# A nanobody against a CarD family regulator

The starting design is a 122-residue nanobody set against a largely helical surface of a CarD family transcriptional regulator from Myxococcota. All structures and outcomes here are computed, not measured.

Target: MLRVLGKDMTLMVPMSNADSVGLRNLITNEQVEEVYEVLRKRGEKISTATWNRRHREYMDKIRTGSLAKIATVLRDLYLLRGDKDLSYGERNMLETARALLIQELALVKEKTEDEVEKEIEAMFT

Starting binder, numbered sequentially: QVQLQESGGGLVQAGGSLRLSCAAAGRTSFINAMGWFRQAPGKEREFVGTMSWDDGSTYYADSVKGRFIISRDNAKNTVYLQMNSLKPEDTAVYYCAARAVNLELVRLLIYWGQGTQVTVSS

In silico complex, binder last:
């Protein structure tokens, strides 16, 4: 169990699943399906905005903690990776969005992170 | 890297009201939800209610619905718990919790306050 305590640099995560589930009471199996619908969506235009603008927009979505918004970041970057080699910044953003999403989905779905990662990667092969 | 401080606990008569506050400090811009838990002596910590920072939506445990109201200030760095129609069974230590993104660890983490005592006398 990872622990978080502010100034003393100890990180604390809830010691029980009930505490974690309580703060995620707004996340249901229906919301998990919404995330997967976002990941499956195709046909949206790929943004032509500069990296600085896209980075700001992606970070704003990540700050919300919304899995659906994090999924849009991940989808955008996965699809872009199919069209070109990603820059260092783009790869770092992709990995950040992926890690956040996999960890949360694994908790909600009661699966391993490896299982969830494979599900998501299969959507983009 | 989020610190939480509860306040407003105390002794109150059954049927009364009390308002708890929780002030967040540190990297508060990465907070995406805040909520309240409570723990009575000899019992497990139980969920009370939460508010999403994205849309302000709230969710409450059945035992407190209609009696407790979560709200926040305009700066979104303080959450409140208005407790009405208090009963002796509401006696507990009340903990504030915040869900936030930690980019150094690349995790969504829960941060906890130290707790504030609420005692409801008959």
């Amino acid at each position: 169990m990872l622990r978080v305590l502010g100034k003393d640099m100890t990180l604390m995560v809830p010691m029980s699943n009930a505490d974690s589930v309580g703060l995620r009471n707004l996340i249901t199996n229906e919301q998990v399906e919404e995330v997967y619908e976002v990941l499956r969506k195709r046909g949206e235009k790929i943004s032509t905005a500069t990296w600085n603008r896209r980075h700001r927009e992606y970070m704003d979505k990540i700050r919300t903690g919304s899995l659906a918004k994090i999924a849009t970041v991940l989808r955008d970057l996965y699809l872009l990776r199919g069209d070109k080699d990603l820059s260092y910044g783009e790869r770092n953003m992709l990995e950040t969005a992926r890690a956040l999403l996999i960890q949360e989905l694994a908790l909600v779905k009661e699966k391993t992170e490896d299982e969830v990662e494979k599900e998501i990667e299969a959507m983009f092969t | 890297q989020v610190q939480l401080q509860e306040s407003g606990g105390g002794l109150v008569q059954a049927g009364g009201s009390l308002r708890l506050s929780c002030a967040a400090a540190g990297r508060t811009s990465f907070i995406n939800a805040m909520g309240w838990f409570r723990q009575a002596p000899g019992k497990e910590r139980e969920f009370v209610g939460t508010m999403s920072w994205d849309d302000g939506s709230t969710y409450y445990a059945d035992s407190v619905k209609g009696r407790f109201i979560i709200s926040r200030d305009n700066a979104k760095n303080t959450v409140y718990l208005q407790m009405n129609s208090l009963k002796p069974e509401d006696t507990a230590v009340y903990y504030c919790a915040a869900r936030a993104v930690n980019l150094e660890l690349v995790r969504l983490l829960i941060y906890w306050g130290q707790g504030t005592q609420v005692t409801v006398s008959s």

The binder's CDR3 lies along target residues T96, L100, Q103 and E104. CDR1 touches target R63 and G65, while D54 in CDR2 forms a salt bridge with target K69. Framework aromatics rest near target D19 and G22.

## CDR3 against the helices

The first variant changes A to W at position 97 and V to P at position 106, both in CDR3. Given these, the binder is predicted to bind better. Binder A97 has no steady contact, whereas tryptophan reaches the hydrophobic target residues L23 and I27. Proline packs against target T96 and A99, where valine meets T96 and L100 and makes a backbone hydrogen bond to Q103. The pose shifts, and neither substitution can take sole credit. Both carry forward.

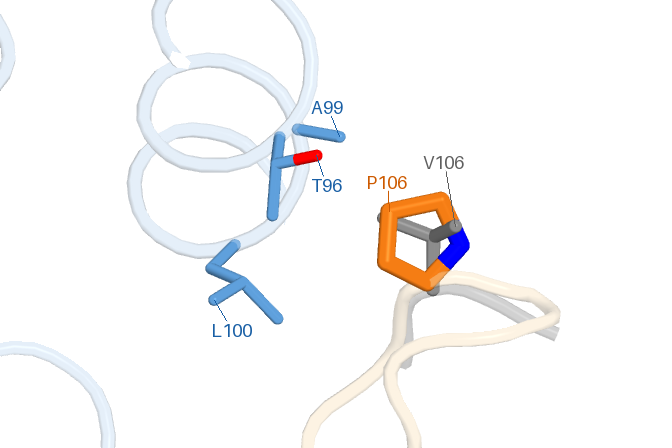
V to P at position 106, with the old side chain gray, the new one orange, and target T96, A99 and L100 blue. Each close-up shows one of several predicted models, with close polar atoms joined by dashes; only those that persist from model to model count as bonds in the text.

After L to H at position 108, predicted affinity is about unchanged. Histidine keeps leucine's contact with target E104 and adds packing on L100 and hydrogen bonds to Q103 and E104. Binder F37 and W97 lose target L23, however, perhaps cancelling the gain. Leucine stays.

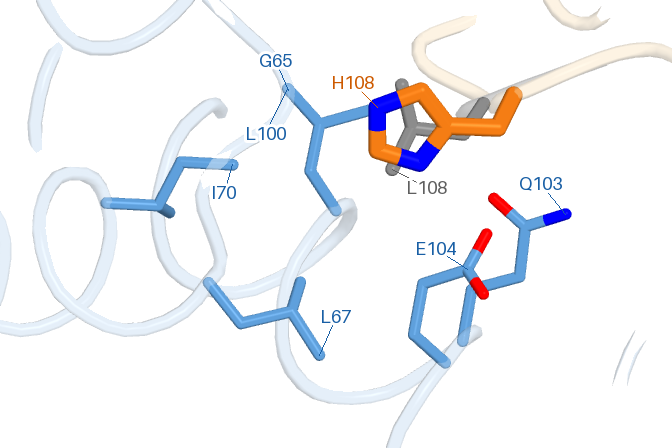
L to H at position 108, near target L100, Q103 and E104.

## CDR1, CDR2 and accompanying CDR3 positions

Changing D to T at position 54 and N to G at position 102 is predicted to strongly disfavor binding. No reliable pose emerges. Threonine cannot keep aspartate's salt bridge to target K69, and glycine may loosen CDR3, although binder N102 has no steady contact. Either could be responsible.

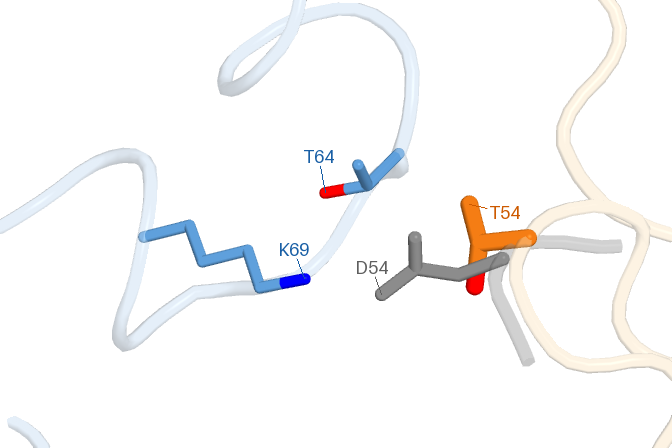
D to T at position 54, near target T64 and K69.

With N to Y at position 32 and L to I at position 105, modelled recognition is far poorer. In CDR1, asparagine touches target T64 and G65, but tyrosine keeps only G65. Binder R99 also loses its hydrogen bond to that glycine's backbone. Position 105 makes no steady contact either way, so the bulky ring is a plausible but unproven cause.

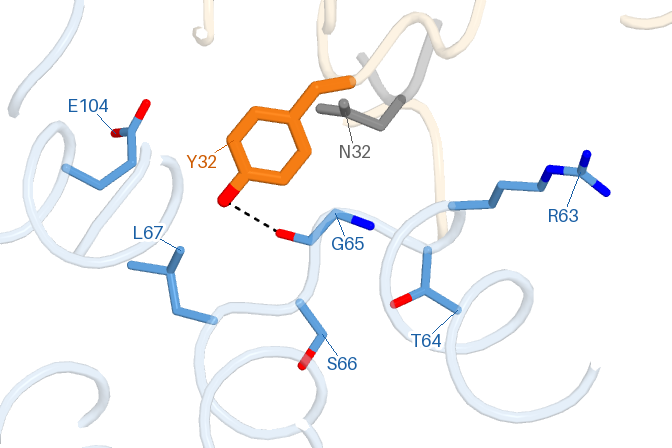
N to Y at position 32, near target T64 and G65.

In this model, T to M at position 50 and L to I at position 109 appear to leave the binder better at binding. In CDR2, a glancing contact moves from target L26 to I27, and in CDR3 another moves from target M9 to R24. Binder I110 gains target R24, while binder R99 loses its salt bridge to E104. These contacts do not clearly explain the improvement. Both substitutions join the best design so far.

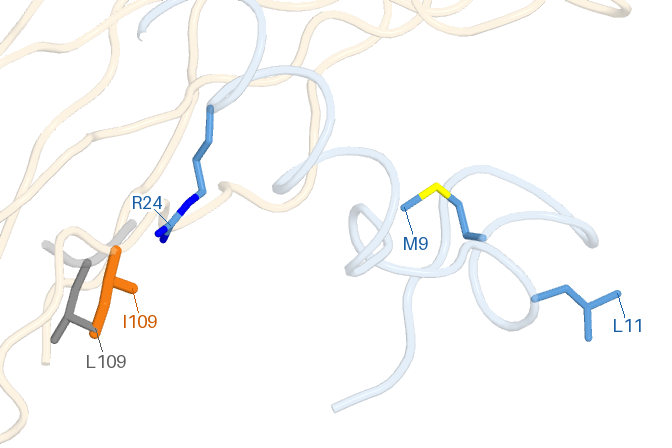
L to I at position 109, near target M9, L11 and R24.

Introduce N to K at position 32 and you get a large decline in predicted binding. Lysine hydrogen-bonds to the backbone of target I62 and G65, but the pose shifts and binder D54 loses both T64 and K69. Like tyrosine, lysine may be too large here. Asparagine stays.

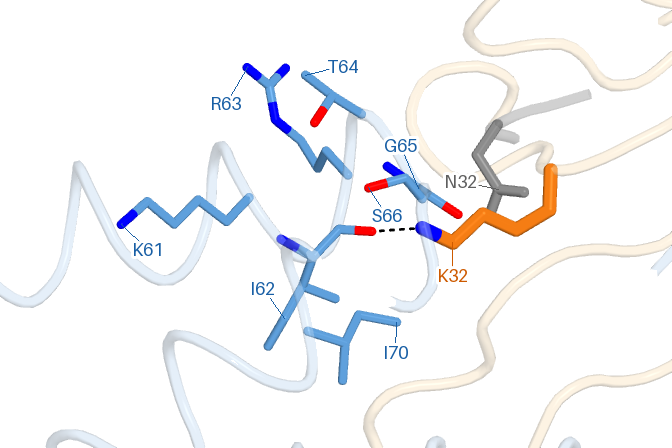
N to K at position 32, near target I62, T64 and G65.

## The CDR3 contact surface and its neighbors

Given L to F at position 108, the binder is expected to bind better. Leucine touches target E104 and makes a backbone hydrogen bond to R24. Phenylalanine nestles among target G65, L67, I70, L100 and E104, suggesting that its flat ring fills a mostly hydrophobic pocket. This becomes the best design so far.

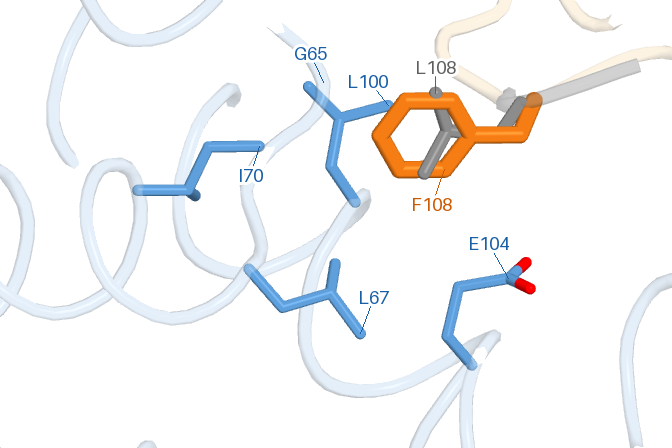
L to F at position 108, among target G65, L67, I70, L100 and E104.

After R to W at position 99 and I to W at position 110, predicted affinity is greatly reduced. Position 99 trades target I27 and the hydrogen bond to G65 for contact with R24. Position 110 keeps target L23 and R24 but swaps S20 for L11. The two large rings may force the pose shift, which also pulls binder N32 off target T64 and G65.

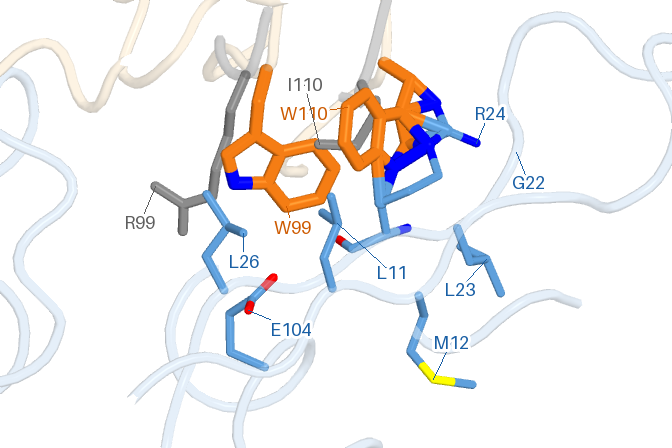
R to W at position 99 and I to W at position 110, near target L11, L23 and R24.

Changing V to D at position 101 and I to V at position 110 strongly disfavors modelled binding. The pose is too uncertain to read contacts from. Aspartate would put a charge where valine meets the nonpolar target L100, and a shorter residue 110 may cover target S20, L23 and R24 less well.

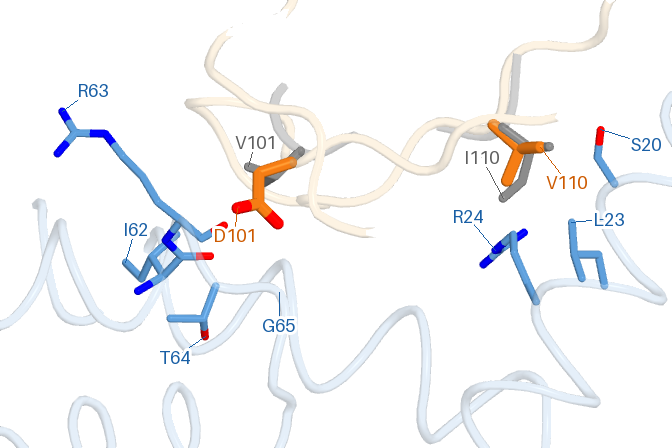
V to D at position 101 and I to V at position 110, laid onto the earlier pose, with target S20, L23, R24 and G65.

With D to S at position 54 and V to T at position 101, predicted recognition is far poorer. Serine still touches target T64 but loses the K69 salt bridge. Threonine still touches target L100 but brings a hydroxyl to a hydrophobic contact. Their effects cannot be separated.

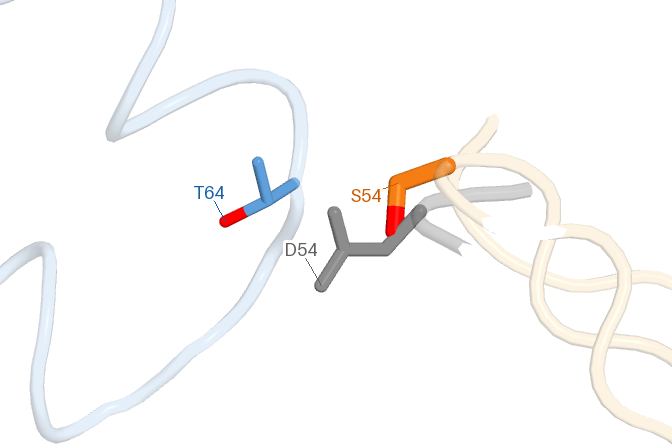
D to S at position 54 beside target T64, with the old binder laid onto the new pose.

In this model, F to Y at position 30 and F to H at position 108 appear to leave the binder much worse at binding. In CDR1, tyrosine keeps the packing against target R63 and adds a hydrogen bond. Histidine bonds to target Q103 and E104 but gives up G65, L67 and I70. Since histidine earlier only matched leucine, losing phenylalanine's packing is the likelier cause.

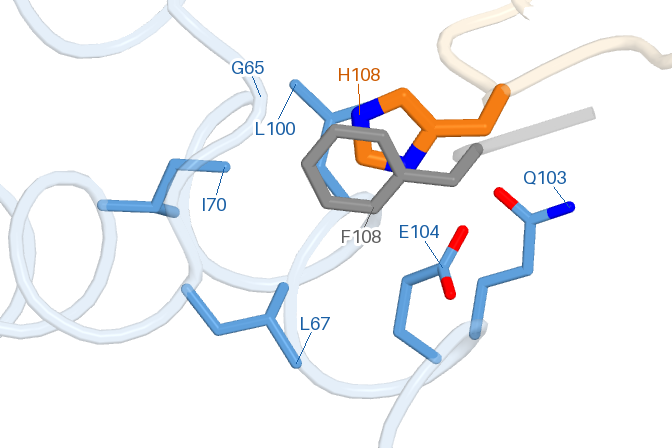
F to H at position 108, near target L67, I70, Q103 and E104.

## CDR3 positions 106, 97 and 108

Introduce P to V at position 106, restoring the starting residue, and predicted binding declines. Valine retains target T96, L100 and the backbone hydrogen bond to Q103, all of which proline also has in this design, but loses A99. Proline therefore contributes in its own right, perhaps through that contact or by stiffening the loop.

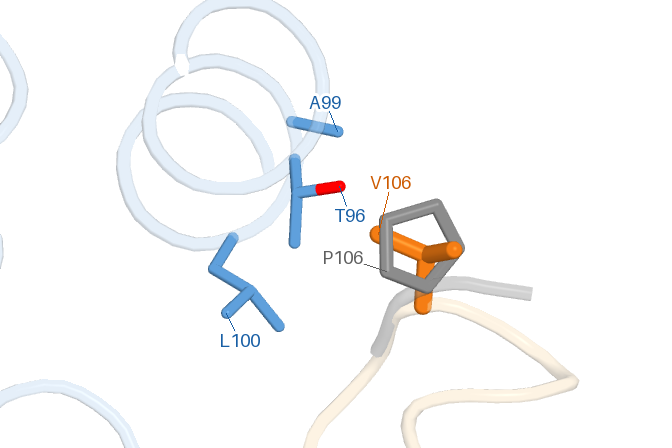
P to V at position 106, near target T96, A99 and L100.

Given W to Y at position 97, the binder is predicted to bind worse. Tyrosine merely grazes target G22 instead of covering L23 and I27, and binder R45 in the framework loses target M15 and its salt bridge to D19. Tryptophan's larger ring system seems better suited to spanning this patch.

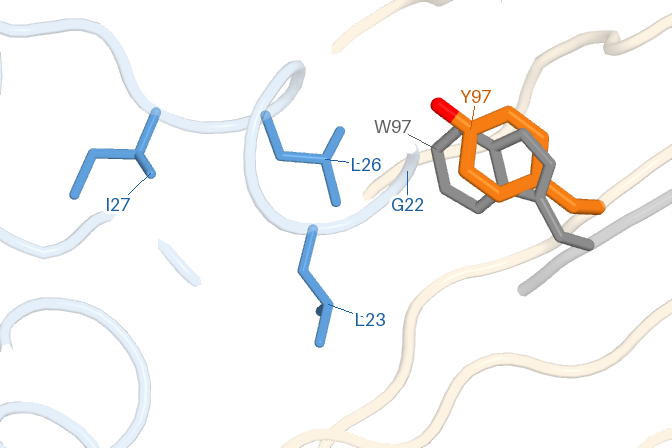
W to Y at position 97, near target G22, L23 and I27.

After F to W at position 108, computed affinity is greatly reduced. Tryptophan keeps most of phenylalanine's contacts and adds hydrogen bonds to target Q103 and the L100 backbone, but loses L67. Binder R45 and Y95 also leave target M15. The pocket may be unable to take the larger ring without displacing the framework.

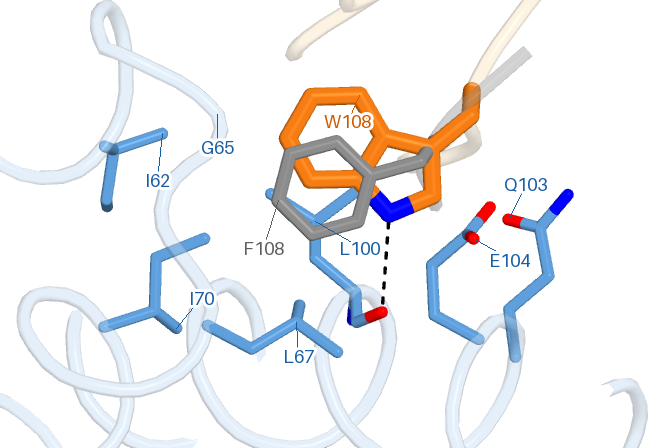
F to W at position 108, near target L67, I70, L100 and Q103.

Changing N to T at position 32 and F to L at position 108 is predicted to strongly disfavor binding. Threonine preserves the contacts with target T64 and G65, while leucine keeps only E104 of phenylalanine's partners. The emptied pocket probably matters, though threonine may add to the loss.

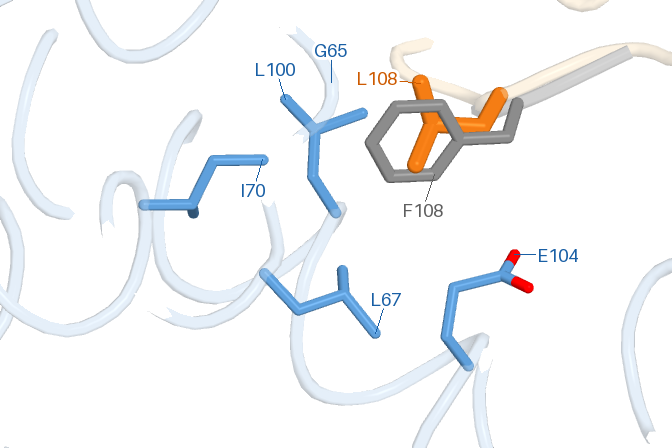
F to L at position 108, near target L67, I70, L100 and E104.

## The whole interface

The best design overall carries M50, W97, P106, F108 and I109. It has a confidently modelled interface and is predicted to bind far better than the start.

Its sequence: QVQLQESGGGLVQAGGSLRLSCAAAGRTSFINAMGWFRQAPGKEREFVGMMSWDDGSTYYADSVKGRFIISRDNAKNTVYLQMNSLKPEDTAVYYCWARAVNLELPRFIIYWGQGTQVTVSS

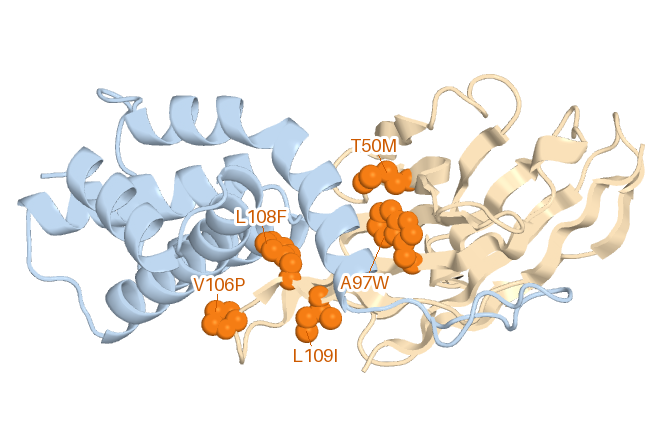
The final complex, with the target pale blue, the binder pale orange, and side chains that differ from the start as orange spheres.

The predictions favor well-fitted hydrophobic side chains in CDR3: phenylalanine at 108 among target L67, I70 and L100, tryptophan at 97 over L23 and I27, and proline at 106 against T96 and A99. They also favor a compact asparagine at binder position 32. Evidence from paired substitutions, which is less direct, supports binder M50 with I109, an acidic D54 facing target K69, R99 bonded to the target backbone, and aliphatic V101 and I110.

The predictions argue against bulky or long residues at 32, leucine, histidine or tryptophan at 108, and probably polar residues at 101. Against this target, extra hydrogen bonds do not appear to repay lost packing or a lost salt bridge to K69.